# Substitutions in a nanobody against a bacterial DUF1353 protein

The target is a bacterial DUF1353 domain-containing protein: MKYRELRSYKYCLVEDEQRHVEIFENAHNDYISLNHGSLIIKVGFAWDGSSVPLKRFVPQWVYDFDKYCKIASLVHDSLCQLIREELLSKSHKWYIDELYRDMCIEGGMSKRRADFRYRVLRLAPDAGISIRRYPRGKIMEV

The starting nanobody is: DVQLVESGGGLVQPGGSLRLSCAASESDFGYYIFAWYRQGPGEQRELVAVISSEGRTKYADSVKGRFTISRDNAKNMVYLLMSNLRPEDTAVYYCNRKEREPWGQGTQVTVSS

Folding the sequences together gives this model.
Amino acid sequence: MKYRELRSYKYCLVEDEQRHVEIFENAHNDYISLNHGSLIIKVGFAWDGSSVPLKRFVPQWVYDFDKYCKIASLVHDSLCQLIREELLSKSHKWYIDELYRDMCIEGGMSKRRADFRYRVLRLAPDAGISIRRYPRGKIMEV
Amino acid sequence: DVQLVESGGGLVQPGGSLRLSCAASESDFGYYIFAWYRQGPGEQRELVAVISSEGRTKYADSVKGRFTISRDNAKNMVYLLMSNLRPEDTAVYYCNRKEREPWGQGTQVTVSS
């Protein structure tokens, strides 16, 4: 995976990323294509690198060891964005969260730490995929 | 390093039932997502059913309401119960942790009168 660090989003892809996922539903937007389990994330896609909901309620180390989870967070953020845009059913969120754990383990994270991150994600299973939760109901910070 | 062995295939009549089994090695079975795939003659391998580490399931539309994926973490087993079988369900069925090498030999299911 090739990426560039950014100030606002932390990371941006500098080449396409392709990965297989076990999702039956097809979906696409300008940067993300999901077709018969083939996930393609195009150059220019930007993401936070942690994908952990409720970051202000968890210690920084829960989402800062992104050397193990950088690709995992890319995949998780992209699929969650398709759900936020109502292009992919939110019924897939349980799988997307478990896939994140699996990919962190493959990236070298211990199973105990990956399971803990997974449990944090599941405390708010709709966080990160709700339109009402993210941009427009929280304008007070602007 | 999980080794997967499929079994339980055979010849059945249309409308019949069959239970496929997938035996996993002694690795960390309980942490992993498992899936069943199938490949018909001259076709690409396709995803059929998925089961999470916690037992949540997903199914292809073509098999919803007829097939049931399950797991037994104590025995390191994944199952596919197939009901109301149709000729188009004829395929080699594979169990896999993810769509990755190596695939097992699979188990042949043939639905024919």

The site is mostly helical. It includes the target's aromatic W94 and Y95, acidic E98, D102 and E106, and basic R101 and K111. Beside them lie H20, on a strand, and E22 and F24, in a loop. Numbering is sequential along each chain and follows no antibody scheme.

All structures and binding changes here are computed by a model, not measured. Each step alters the template, meaning the best design so far, and is compared with it.

## Step 1: Y31->E and Y59->V

Y31->E in CDR1 with Y59->V in CDR2 is predicted to impair binding. In the template, Y31 makes a backbone hydrogen bond to the target's R101 and rests against its K111, while Y59 only grazes target F24. The variant cannot be placed on the target with confidence, so there are no new contacts to interpret. Both substitutions are dropped.

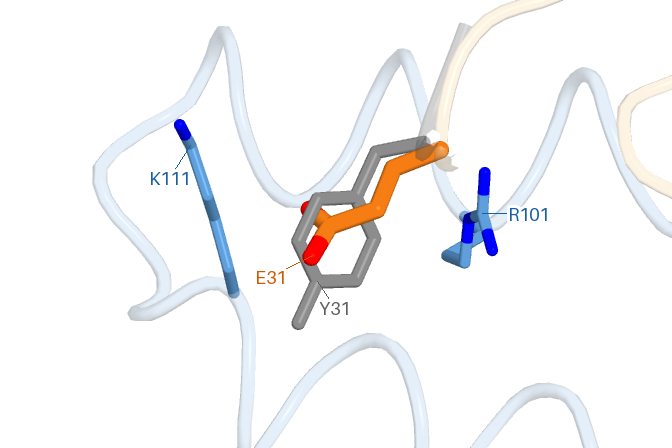
Y31->E near target R101 and K111, with the old side chain gray, the new one orange and target residues blue. In every panel, a dashed line is a polar contact in that particular model; the text follows the consensus of the predictions, so the two can differ.

## Step 2: E99->G

E99->G in CDR3 is predicted to improve binding greatly. The glutamate lay against target H20 and hydrogen-bonded to it, whereas glycine only brushes H20 and E22. Elsewhere, the binder's Y37 gains packing with target E22, and its K58 with S91 and H92. Removing a negative charge near an acidic surface, or freeing the loop backbone, may be worth more than the lost bond. G99 enters the template.

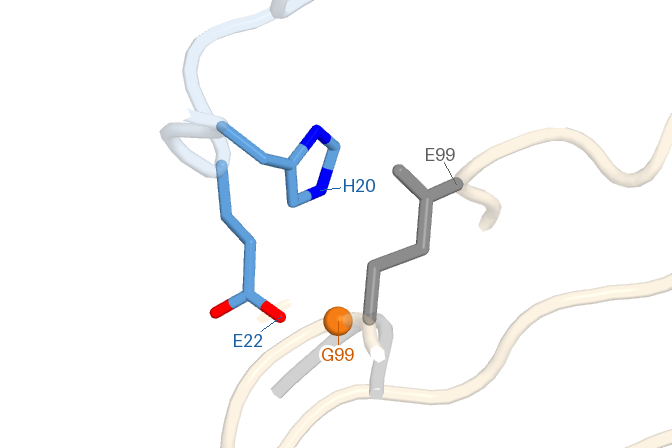
E99->G beside target H20 and E22.

## Step 3: S53->H and G99->T

Combining S53->H in CDR2 with G99->T is far inferior by the score. The binder's S53 hydrogen-bonds to target E98 and R101. Histidine keeps the bonds to E98 and lies against E98, R101 and Y118, but loses the bond to R101. Threonine at 99 just reaches target E106. The binder's R97 and K98 also lose their salt bridges to D102 and E106, although I33 and K98 find new hydrogen bonds. Either larger residue could be disturbing the fit, and neither is kept.

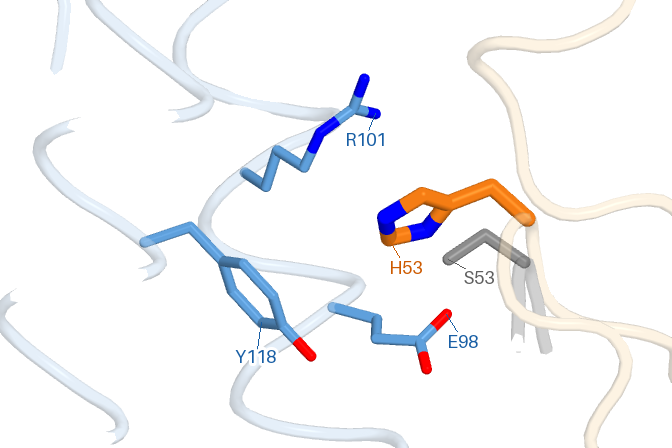
S53->H among target E98, R101 and Y118.

## Step 4: S53->V and G99->N

S53->V with G99->N is predicted to impair binding severely. Valine has no hydroxyl, so of the hydrogen bonds at position 53 only the backbone bond to target E98 survives. Asparagine at 99 scarcely meets target H20, and the binder's Y37 loses its bond to that histidine. The cost may come from the missing hydroxyl, the missing glycine or both. The template stands.

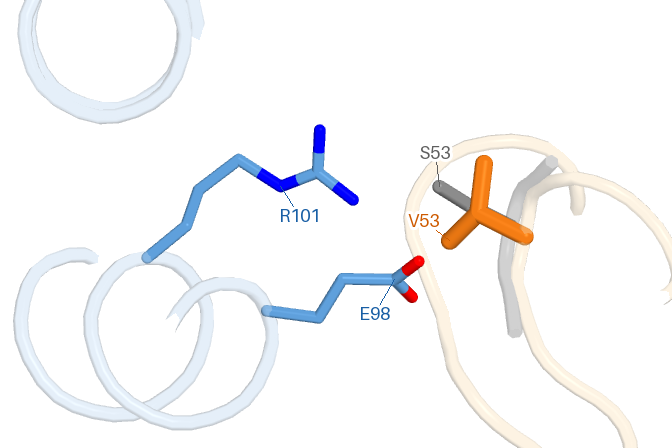
S53->V beside target E98 and R101.

## Step 5: Y31->T and R56->K

Y31->T together with R56->K in CDR2 leaves predicted binding about the same. Threonine preserves the backbone bond to target R101 but gives up the ring's packing with R101, K111 and D115. Lysine lies on target W94 as arginine did, without the close approach to positively charged R122. Both changes may be minor, or they may cancel. Neither is adopted.

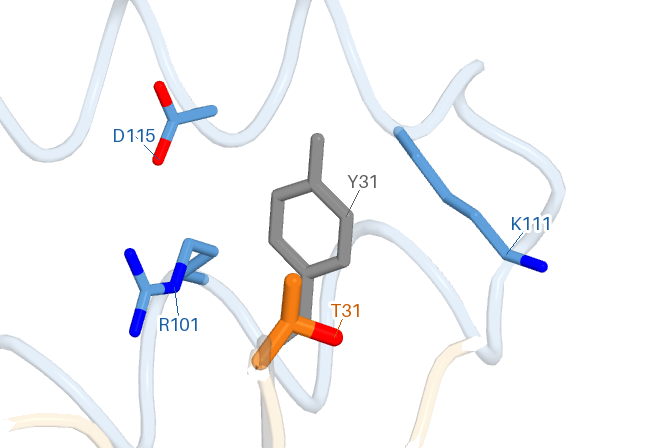
Y31->T near target R101, K111 and D115.

## Step 6: K98->R

K98->R in CDR3 is superior by the score. Lysine formed one salt bridge, with target E106. Arginine bridges both D102 and E106, lies against L99 and D102, and makes a backbone hydrogen bond to E22. Its broad guanidinium group can serve two carboxylates a helical turn apart, which plausibly explains the gain. R98 is carried forward.

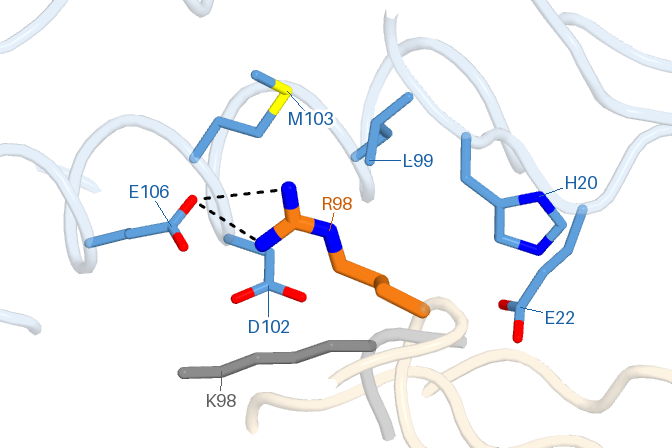
K98->R with target H20, E22, L99, D102, M103 and E106.

## Step 7: Y32->F

Y32->F in CDR1 makes no appreciable difference to the score. Without its hydroxyl, the ring trades contact with target D102 for contact with I105 and K111. The hydroxyl thus seems dispensable, but the template keeps tyrosine.

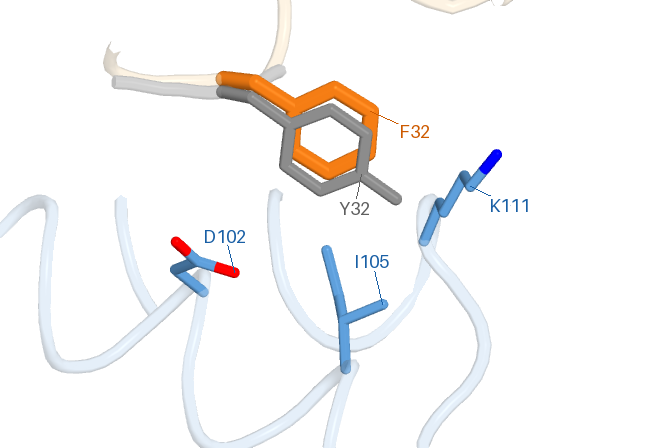
Y32->F near target D102, I105 and K111.

## Step 8: Y32->P

Y32->P is predicted to impair binding. Proline hardly reaches target D102, where tyrosine packed. The binder's Y31 also loses contact with D115, and its S52 loses a hydrogen bond to E98. Proline both removes the aromatic ring and restricts the backbone, which may unsettle the neighboring loops. It is discarded.

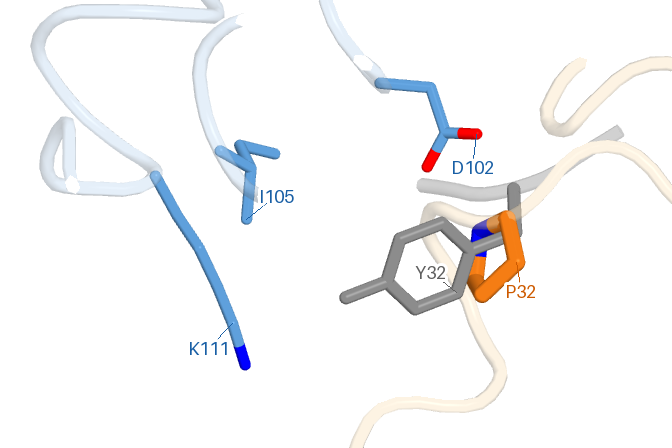
Y32->P near target D102, I105 and K111.

## Step 9: S52->G and K58->M

S52->G with K58->M, both in CDR2, is predicted to improve binding. Glycine gives up serine's packing with target W94 and its hydrogen bond to E98. Lysine at 58 lay against target F24, S91, H92 and W94 and bonded to S91, whereas methionine settles among three aromatics, F24, W94 and Y95. The binder's I33 gains contact with L99, and its E54 no longer sits close to the like-charged E98.

A flexible, nonpolar side chain should suit that aromatic patch, but the two substitutions are not tested separately and share the credit. Both join the template.

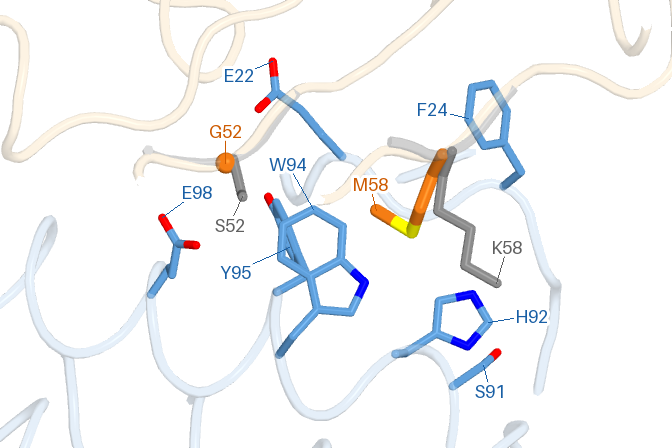
S52->G and K58->M with target E22, F24, S91, H92, W94, Y95 and E98.

## Step 10: Y31->T and Y32->E

The pair Y31->T and Y32->E is inferior by the score. T31 retains the backbone bond to target R101 but loses packing with K111 and D115. Y32 lightly touched target D102, I105 and K111, while glutamate brushes only D102, another acid. The binder's E54 also moves back near target E98. Since T31 was tolerated in step 5, glutamate is the likelier cause, though the template and accompanying substitution differ. Both tyrosines stay.

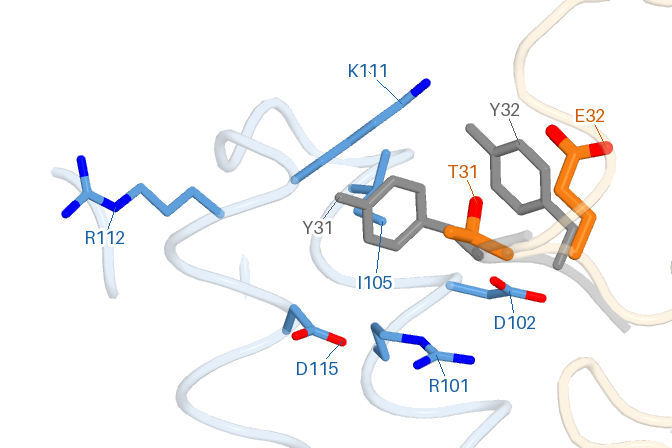
Y31->T and Y32->E with target R101, D102, I105, K111, R112 and D115.

## Step 11: Y59->W

With Y59->W, predicted binding is essentially unchanged. Both rings merely skim target F24, so the extra bulk finds no new surface to cover. The template retains Y59.

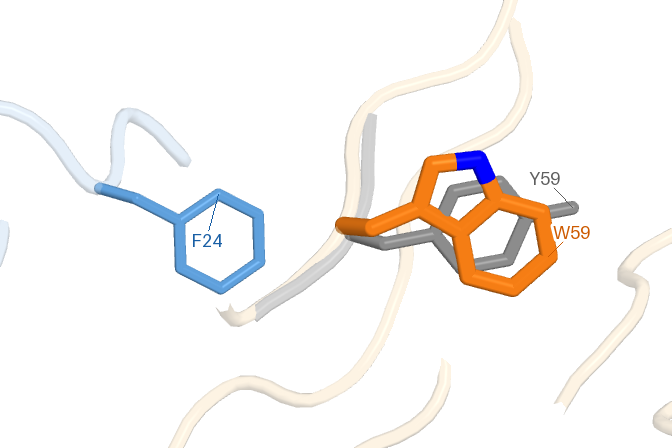
Y59->W beside target F24.

## Step 12: D28->W

D28->W in CDR1 scores level with the template. Aspartate lies against target K111 and forms a salt bridge with it, while tryptophan keeps only the packing. The bridge may be worth little, or the large ring may make up for it. D28 stays.

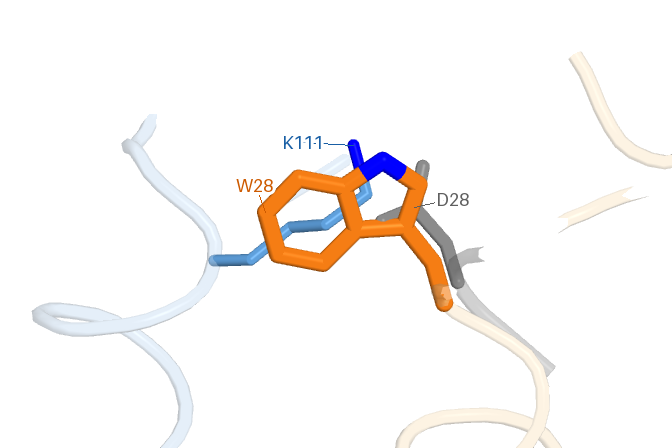
D28->W beside target K111.

## Step 13: D28->S

D28->S is likewise neutral by the score. Serine still contacts target K111 and replaces the salt bridge with a hydrogen bond. Together with step 12, this suggests that position 28 needs neither a charge nor a particular size. The template is unchanged.

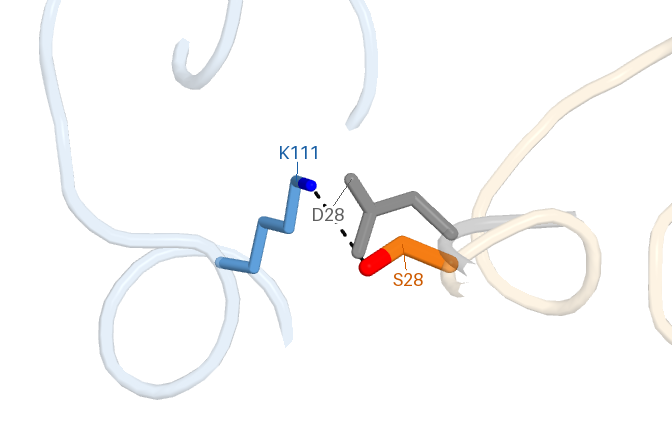
D28->S beside target K111.

## Step 14: R56->K and R98->P

R56->K with R98->P is predicted to impair binding. K56 again stays on target W94 and avoids R122. Proline at 98 rests against target E22 and L99, but forfeits both salt bridges, to D102 and E106, and the backbone bond to E22. Those losses are the probable cause, since K56 was part of a neutral pair in step 5. Neither substitution is kept.

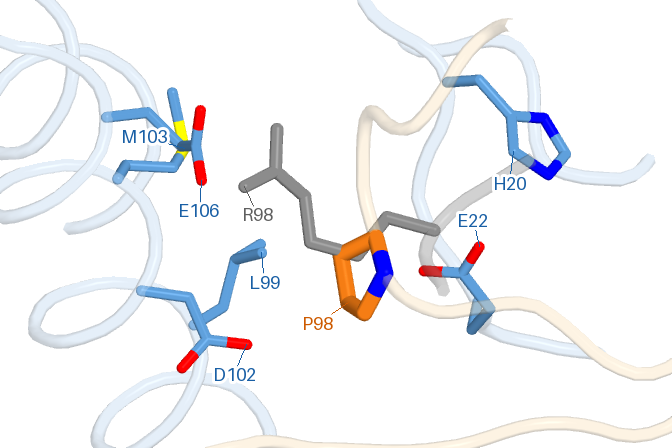
R98->P with target H20, E22, L99, D102, M103 and E106.

## Step 15: R97->K

R97->K in CDR3 has little effect on predicted binding. Lysine maintains the salt bridge to target D102, and the binder's E26 gains one to K111 without evident benefit. Either positive side chain appears adequate here, and R97 remains.

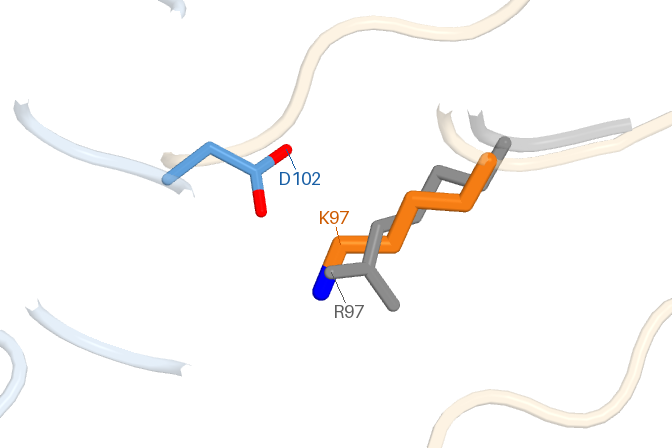
R97->K beside target D102.

## Step 16: S53->T

S53->T is neither superior nor inferior by the score. Threonine keeps all of serine's hydrogen bonds to target E98 and R101 and adds packing with E98. The position evidently has room for a methyl group when the hydroxyl is preserved. The template keeps serine.

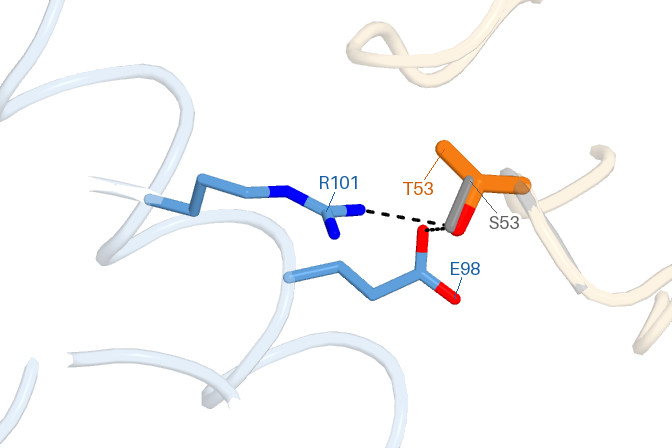
S53->T beside target E98 and R101.

## The resulting design

The best design is the template from step 9: DVQLVESGGGLVQPGGSLRLSCAASESDFGYYIFAWYRQGPGEQRELVAVIGSEGRTMYADSVKGRFTISRDNAKNMVYLLMSNLRPEDTAVYYCNRRGREPWGQGTQVTVSS

It carries S52->G, K58->M, K98->R and E99->G. Its modelled interface is confident, and it is far superior to the starting nanobody by the score.

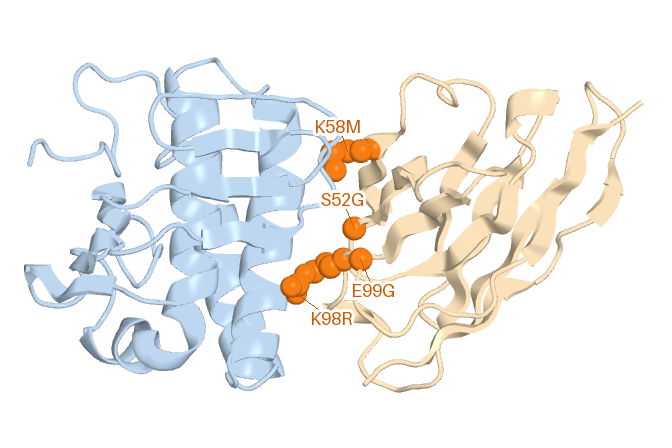
The final complex, with the target pale blue, the binder pale orange and side chains that differ from the start as orange spheres.

## What this target wants from a binder

At the target's acidic D102 and E106, the predictions favor positive charge in CDR3: arginine at binder position 98, arginine or lysine at 97, and R100 as a further partner for E106. Within that loop they favor glycine at 99, the source of the largest predicted gain.

On the target's F24, W94 and Y95, they favor nonpolar packing. The binder's M58, introduced together with G52, supplies this alongside I33, L47, V50 and A60. The target's E98 and R101 appear best served by serine or threonine at 53, with a backbone bond from position 31 to R101. The binder's Y37 bonds to target H20 and E22, though it is never varied.

An aromatic residue is favored at binder position 32, while 28 accepts quite different side chains and 59 takes tyrosine or tryptophan. The predictions argue against glutamate at 99 and proline at 32. Less certainly, because these come only in pairs, they also disfavor proline at 98, glutamate at 31 or 32, valine at 59, histidine or valine at 53, and threonine or asparagine at 99.